The target is an IrrE N-terminal-like domain-containing protein.

Target sequence: MDIISSEVLTKLSIIATENNIIIRDNLNLMTNTPDVCFTYDKGIVMNPNFETRVAYNYRFAHEISHILYGDHDAQAVYQFSEYGKRGEELLAHKNAIRMLMSIEMPTNVNGFMEYYHVPSWLEHYADESFKSLIVTE

Starting minibinder: MSKKFKKLVKKTAKKVKKYLVKKGVSDDKLERIVAIRLRDLYTFAGQKSAEDVNLLLDFAAEVLAQKLGDKKRIKKILKGLYKLFKKYPEIFEN

Folding the sequences together gives this model.
Amino acid sequence: MDIISSEVLTKLSIIATENNIIIRDNLNLMTNTPDVCFTYDKGIVMNPNFETRVAYNYRFAHEISHILYGDHDAQAVYQFSEYGKRGEELLAHKNAIRMLMSIEMPTNVNGFMEYYHVPSWLEHYADESFKSLIVTE
Amino acid sequence: MSKKFKKLVKKTAKKVKKYLVKKGVSDDKLERIVAIRLRDLYTFAGQKSAEDVNLLLDFAAEVLAQKLGDKKRIKKILKGLYKLFKKYPEIFEN
């Protein structure tokens, strides 16, 4: 388990609380059970036993992003197709990156990617988010 | 996506809707809520241990009960839905 920033975790938890999202993180789930979100009912299950290299706070932001920014009606209809599922996952990744950078602006994209262990295929989107946030600051 | 799965979801959502209307819940949201729960159960039905499924169903019932109350009744409904997904395994092959 990588180091978990308590400041970032606290800020993510505040975002969840302010949006009435219910979080459960103490279920004794197996190591191959990924985190789950229930988008319409605003519930998140984080699996502390989930074996992944991706940082806990990135995964948490990703689940929050499904609830706050996802297309809930499309999820209800397209969740049974790979194309619809991939689109919603990409959207959640993009918004998770933006959310984390907004909470704590990184000095550079490479540092952000290393800190959270962000999958390398997302680097382009991290570049886009970083540039966008510099402009709006 | 499978016509059988979509029809199963609709039929089950109507059955659950009748049950929940007796509890004073709005008609406009019930079928959508049940359809989302069926989707979540589909995600877990074929890939998780029975213990994990039970824990996730309990949480799903807890979250839904915040709006509807009666967590025990809701969990019984969700378990029934899960058993229906197990009964129609061909739906999970699409």

All structures and binding outcomes here are computed predictions, not measurements.

The first variant combines I36F, S49T and F59I, and is predicted to bind more weakly than the start. It has no reliable modelled placement. In the starting binder, F59 on helix 3 lies against the target's I22, R24, F38, G43, I44 and V45. A smaller, branched isoleucine probably covers this strand surface less well, though the other substitutions may contribute.

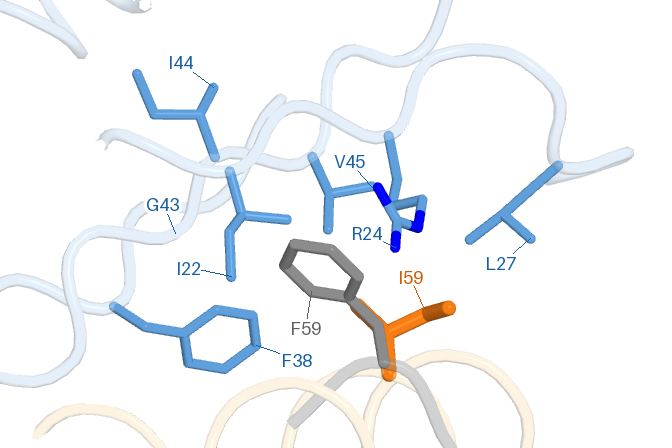
F59I amid target I22, R24, F38 and V45, with the old side chain gray, the new one orange and target residues blue. Throughout, dashed lines are the polar contacts of just the one model drawn; some don't hold up in repeat predictions, and the text doesn't count them.

With R37K, D52M and L56E, computed binding goes down sharply. The complex becomes uncertain, so only the old contacts offer clues. Binder R37 forms a salt bridge with target D41, which lysine might preserve. Methionine, however, cannot replace D52's hydrogen bonds to target T33 and the M30 backbone, and L56E puts a charge against the target's nonpolar L29 and V45.

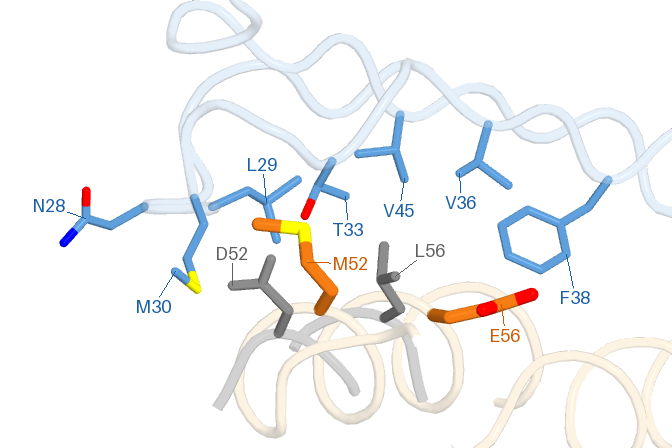
D52M and L56E overlaid on the earlier pose, near target L29, M30, T33 and V45.

M1R with D40E is predicted to be tolerated, with no real gain, so the start remains the running best. The binder's first residue loses contact with target F80 and S81, suggesting that this packing is dispensable. The longer acid at binder position 40 still rests on target F38.

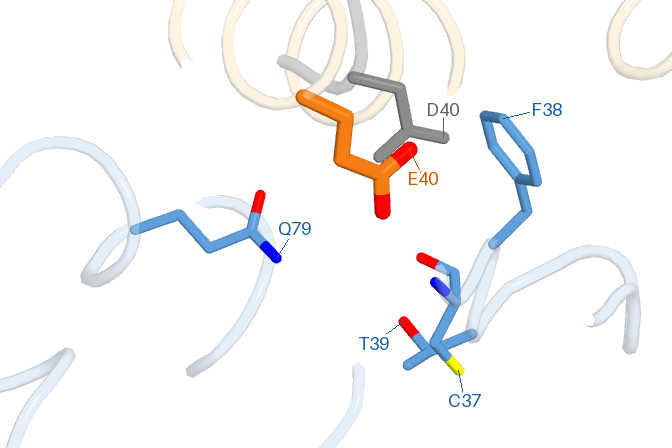
D40E beside target C37, F38, T39 and Q79.

Together, F5I, R32A and F59K are predicted to be very damaging, and no dependable complex emerges. Binder F5 and R32 originally touch target F80 and Y40, respectively. Shortening them may matter, but a likelier problem is replacing the broad ring of F59 with a flexible, charged chain on a largely nonpolar patch.

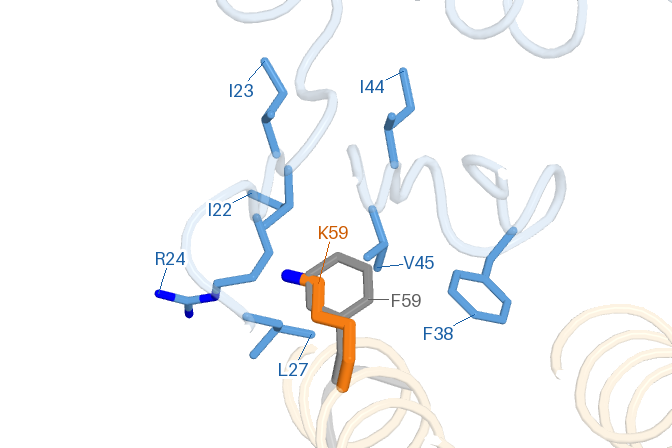
F59K among target I22, R24, F38 and V45.

The variant carrying M1W, D52L and L55M is predicted to bind far more weakly. Its position on the target is unresolved. Methionine could plausibly mimic binder L55 against target L27 and L29, whereas leucine at 52 has roughly aspartate's shape but none of its side-chain hydrogen bonding.

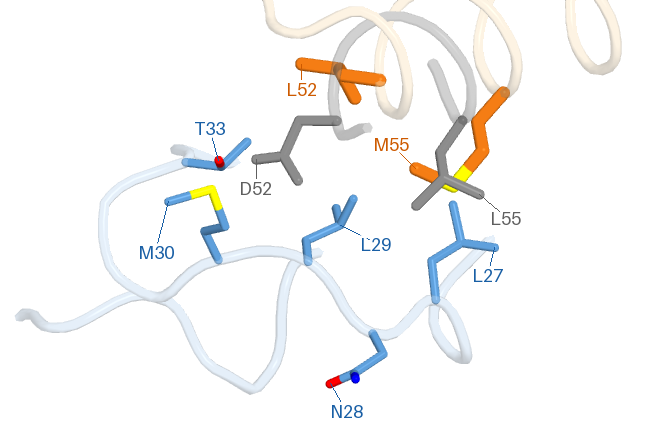
D52L and L55M near target L27, L29, M30 and T33.

Combining I36F, D40N and Q66E is predicted to boost binding greatly, making this the running best. The binder shifts, and position 36 on helix 2 trades target Y40 for F38 and D41. Binder N40 keeps the contact with target F38 and adds a hydrogen bond to D41, while E66 stays on target I22. Helix 1 gains contact with target A76 and V77, and binder R37 loses its salt bridge.

An added aromatic contact and one less negative charge near target D41 could explain the gain. No substitution is isolated, however, and I36F also appears in the first variant.

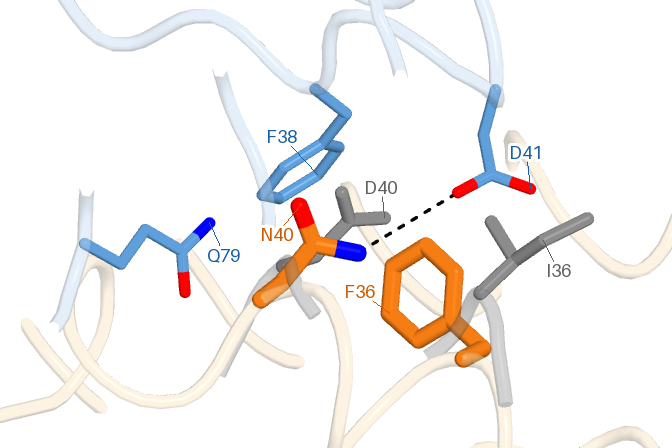
I36F and D40N near target F38, D41 and Q79, with the earlier binder overlaid on the variant's pose.

Adding R39F and L56W is predicted to diminish binding severely, leaving no trustworthy placement. In the running best, binder R39 lies against target Y40 and pairs with D41, a salt bridge phenylalanine cannot make. Binder L56 sits among target L29, V36 and V45, where tryptophan may be too bulky.

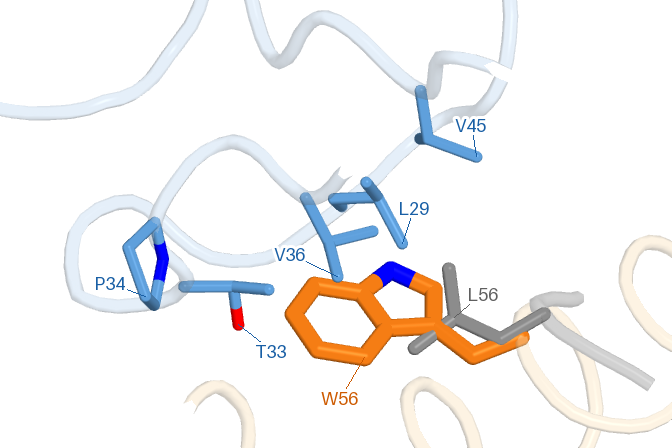
L56W with target L29, T33, P34, V36 and V45.

Computed binding goes up with L41K and G46A, and both carry forward. The contacts do not explain why: binder position 41 only grazes target Q79 before and after, and 46 has no consistent partner. Alanine may stabilize helix 2, since it generally suits helices better than glycine does.

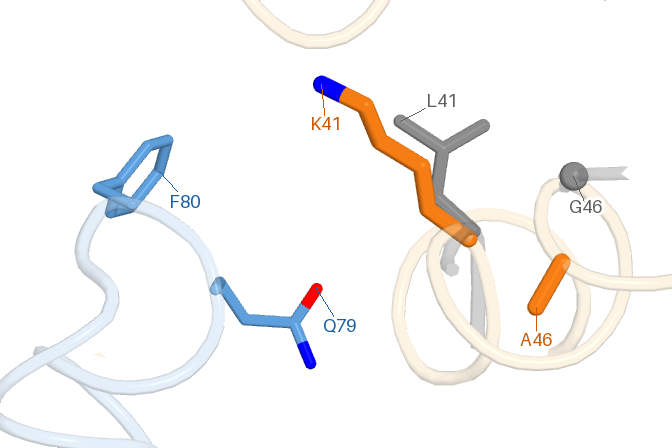
L41K and G46A with target Q79 and F80.

L8K, Y42K and K86I leave computed binding about level and are not kept. Binder Y42 only brushes target Y78 and Q79, while its lysine replacement forms a salt bridge with target E82. Exposed ion pairs often add little because water competes for both charges. The other two positions make no lasting contact.

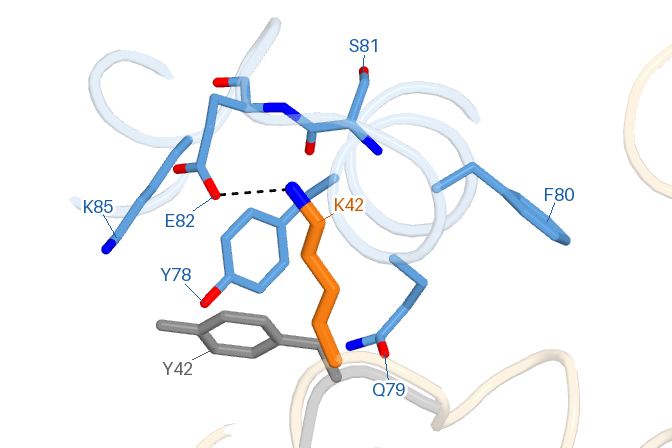
Y42K near target Y78, Q79 and E82.

The pairing of M1T and L64K is predicted to be highly damaging, and the binder cannot be placed reliably. Beforehand, its M1 touches target Y40 and its L64 scarcely reaches target D41. Those modest contacts hardly explain the loss, although lysine might disturb packing between the binder's own helices.

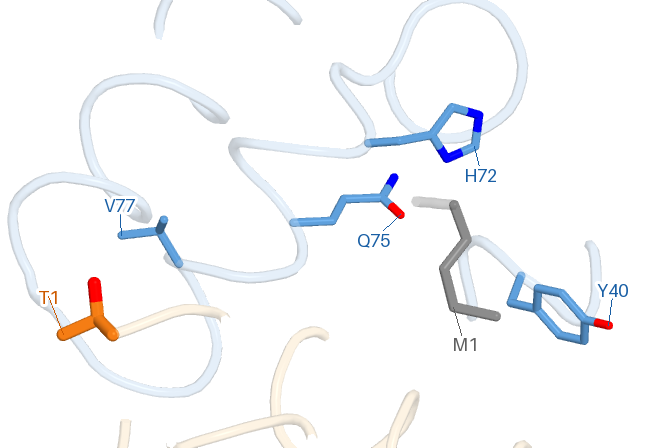
M1T overlaid on the earlier pose, near target Y40, H72, Q75 and V77.

With L38Y and L64F, computed binding drops steeply. Binder residue 38 stays off the interface, but F64 now presses against target F38 and D41. The binder moves, gaining helix 1 contacts while its F36 leaves target D41 and its R39 stops packing against Y40. The larger rings may force a less suitable arrangement, so new contacts alone are a poor guide.

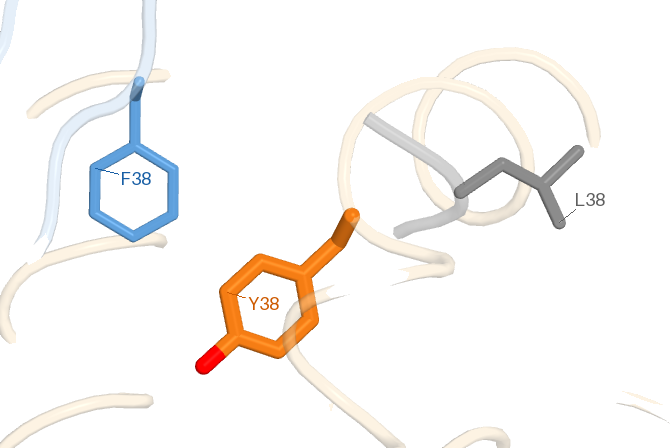
L38Y and target F38, with the earlier binder overlaid on the variant's pose.

A variant with K48Q and F59Y is predicted to bind much more weakly. Binder Q48 gains a hydrogen bond to target T33, and Y59 bonds to the backbone of target I22 and I44 while keeping the ring's contacts. Yet the pose changes, and binder F36 loses target F38 and D41. Accommodating the hydroxyl may cost more than its bonds return, though K48Q could share responsibility.

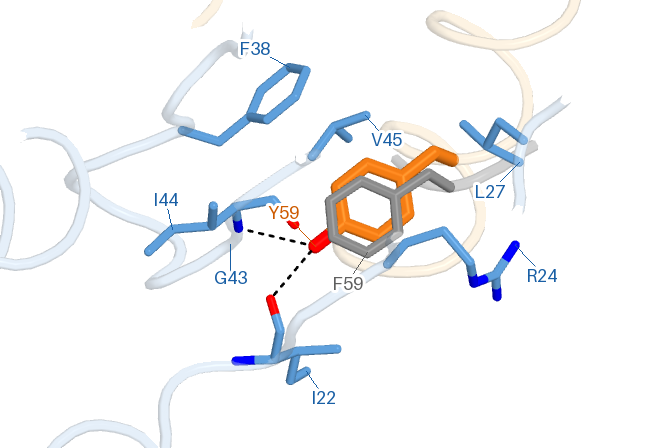
F59Y among target I22, R24, F38, I44 and V45.

R37F alone is predicted to be advantageous and joins the running best. Neither side chain holds a stable target contact, arginine having lost its salt bridge earlier. Binder L56 regains target L29, while binder F5 and L55 lose target A76 and N28, respectively. The benefit appears indirect, perhaps arising from how helix 2 sits within the binder.

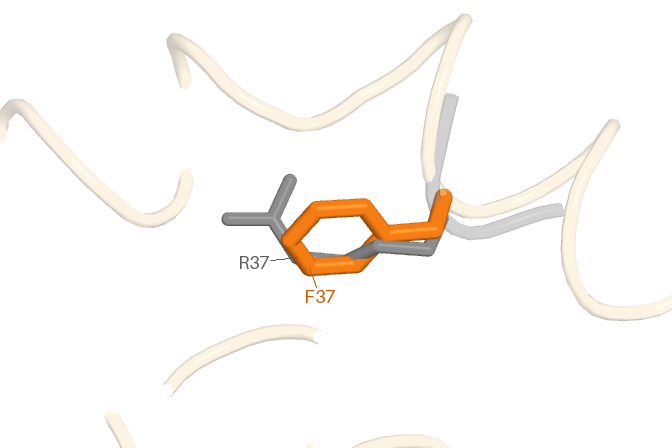
R37F, with no target residue near enough to be drawn.

R39K, L55A and F59L together are predicted to diminish binding strongly, and no credible complex results. Each trims an interface side chain. Lysine lacks arginine's flat guanidinium group for target Y40 and D41, alanine offers little to target L27 and L29, and leucine probably covers the strand patch less fully than phenylalanine.

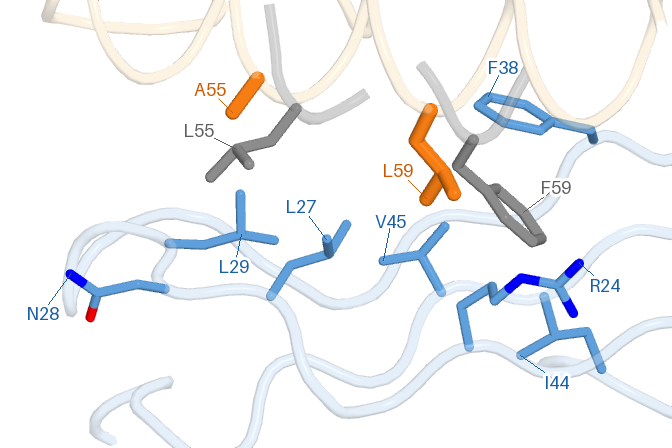
F59L and L55A near target R24, L27, L29, F38 and V45.

F36Y, V63M and E66Q are predicted to be tolerated, leaving the running best unchanged. Binder Y36 retains target F38 and D41, consistent with either aromatic ring serving there. Binder M63 keeps its partners and also reaches target G43, while Q66 loosens from target I22. Gains and losses elsewhere seem to cancel.

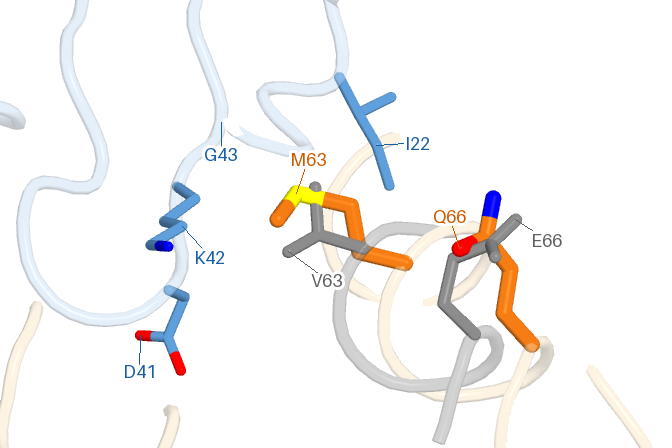
V63M and E66Q beside target I22, D41, K42 and G43.

Computed binding goes down heavily with F36N, K41N and D52L, and the bound arrangement is uncertain. Binder K41 has little contact to lose. The other substitutions remove both the ring against target F38 and the hydrogen bonds to target M30 and T33, and either loss could be responsible.

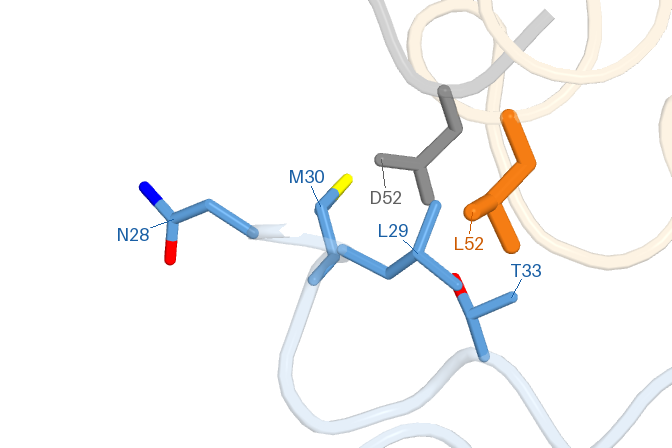
D52L overlaid on the earlier pose, near target N28, L29, M30 and T33.

The best design overall carries I36F, R37F, D40N, L41K, G46A and Q66E. It is predicted to bind much more tightly than the start, with a confidently modelled interface.

Final sequence: MSKKFKKLVKKTAKKVKKYLVKKGVSDDKLERIVAFFLRNKYTFAAQKSAEDVNLLLDFAAEVLAEKLGDKKRIKKILKGLYKLFKKYPEIFEN

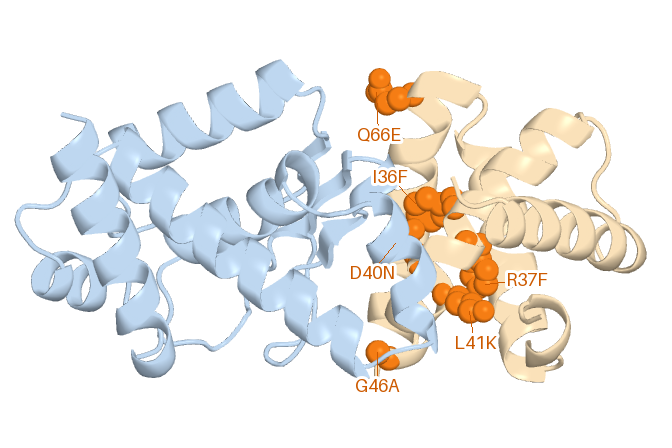
The whole final complex, with the target pale blue, the binder pale orange and side chains that differ from the start as orange spheres.

The predictions favor a binder that covers the target's strands with helices 2 and 3. On helix 3, that means phenylalanine at 59 for the patch around target I22, F38 and V45, flanked by medium-sized nonpolar residues at 55, 56 and 63. Aspartate at 52 supplies hydrogen bonds to the target's M30 and T33, and glutamate at 62 pairs with target R24. On helix 2, they favor an aromatic at 36, arginine at 39 and a neutral amide at 40, facing the target's F38, Y40 and D41.

They disfavor smaller or more polar residues at binder position 59, nonpolar replacements at 52, and charge or extra bulk at 56 and 64. These preferences are inferred from combined substitutions, so each is tentative. Extra hydrogen bonds or salt bridges do not guarantee better predicted binding, especially when existing packing is displaced.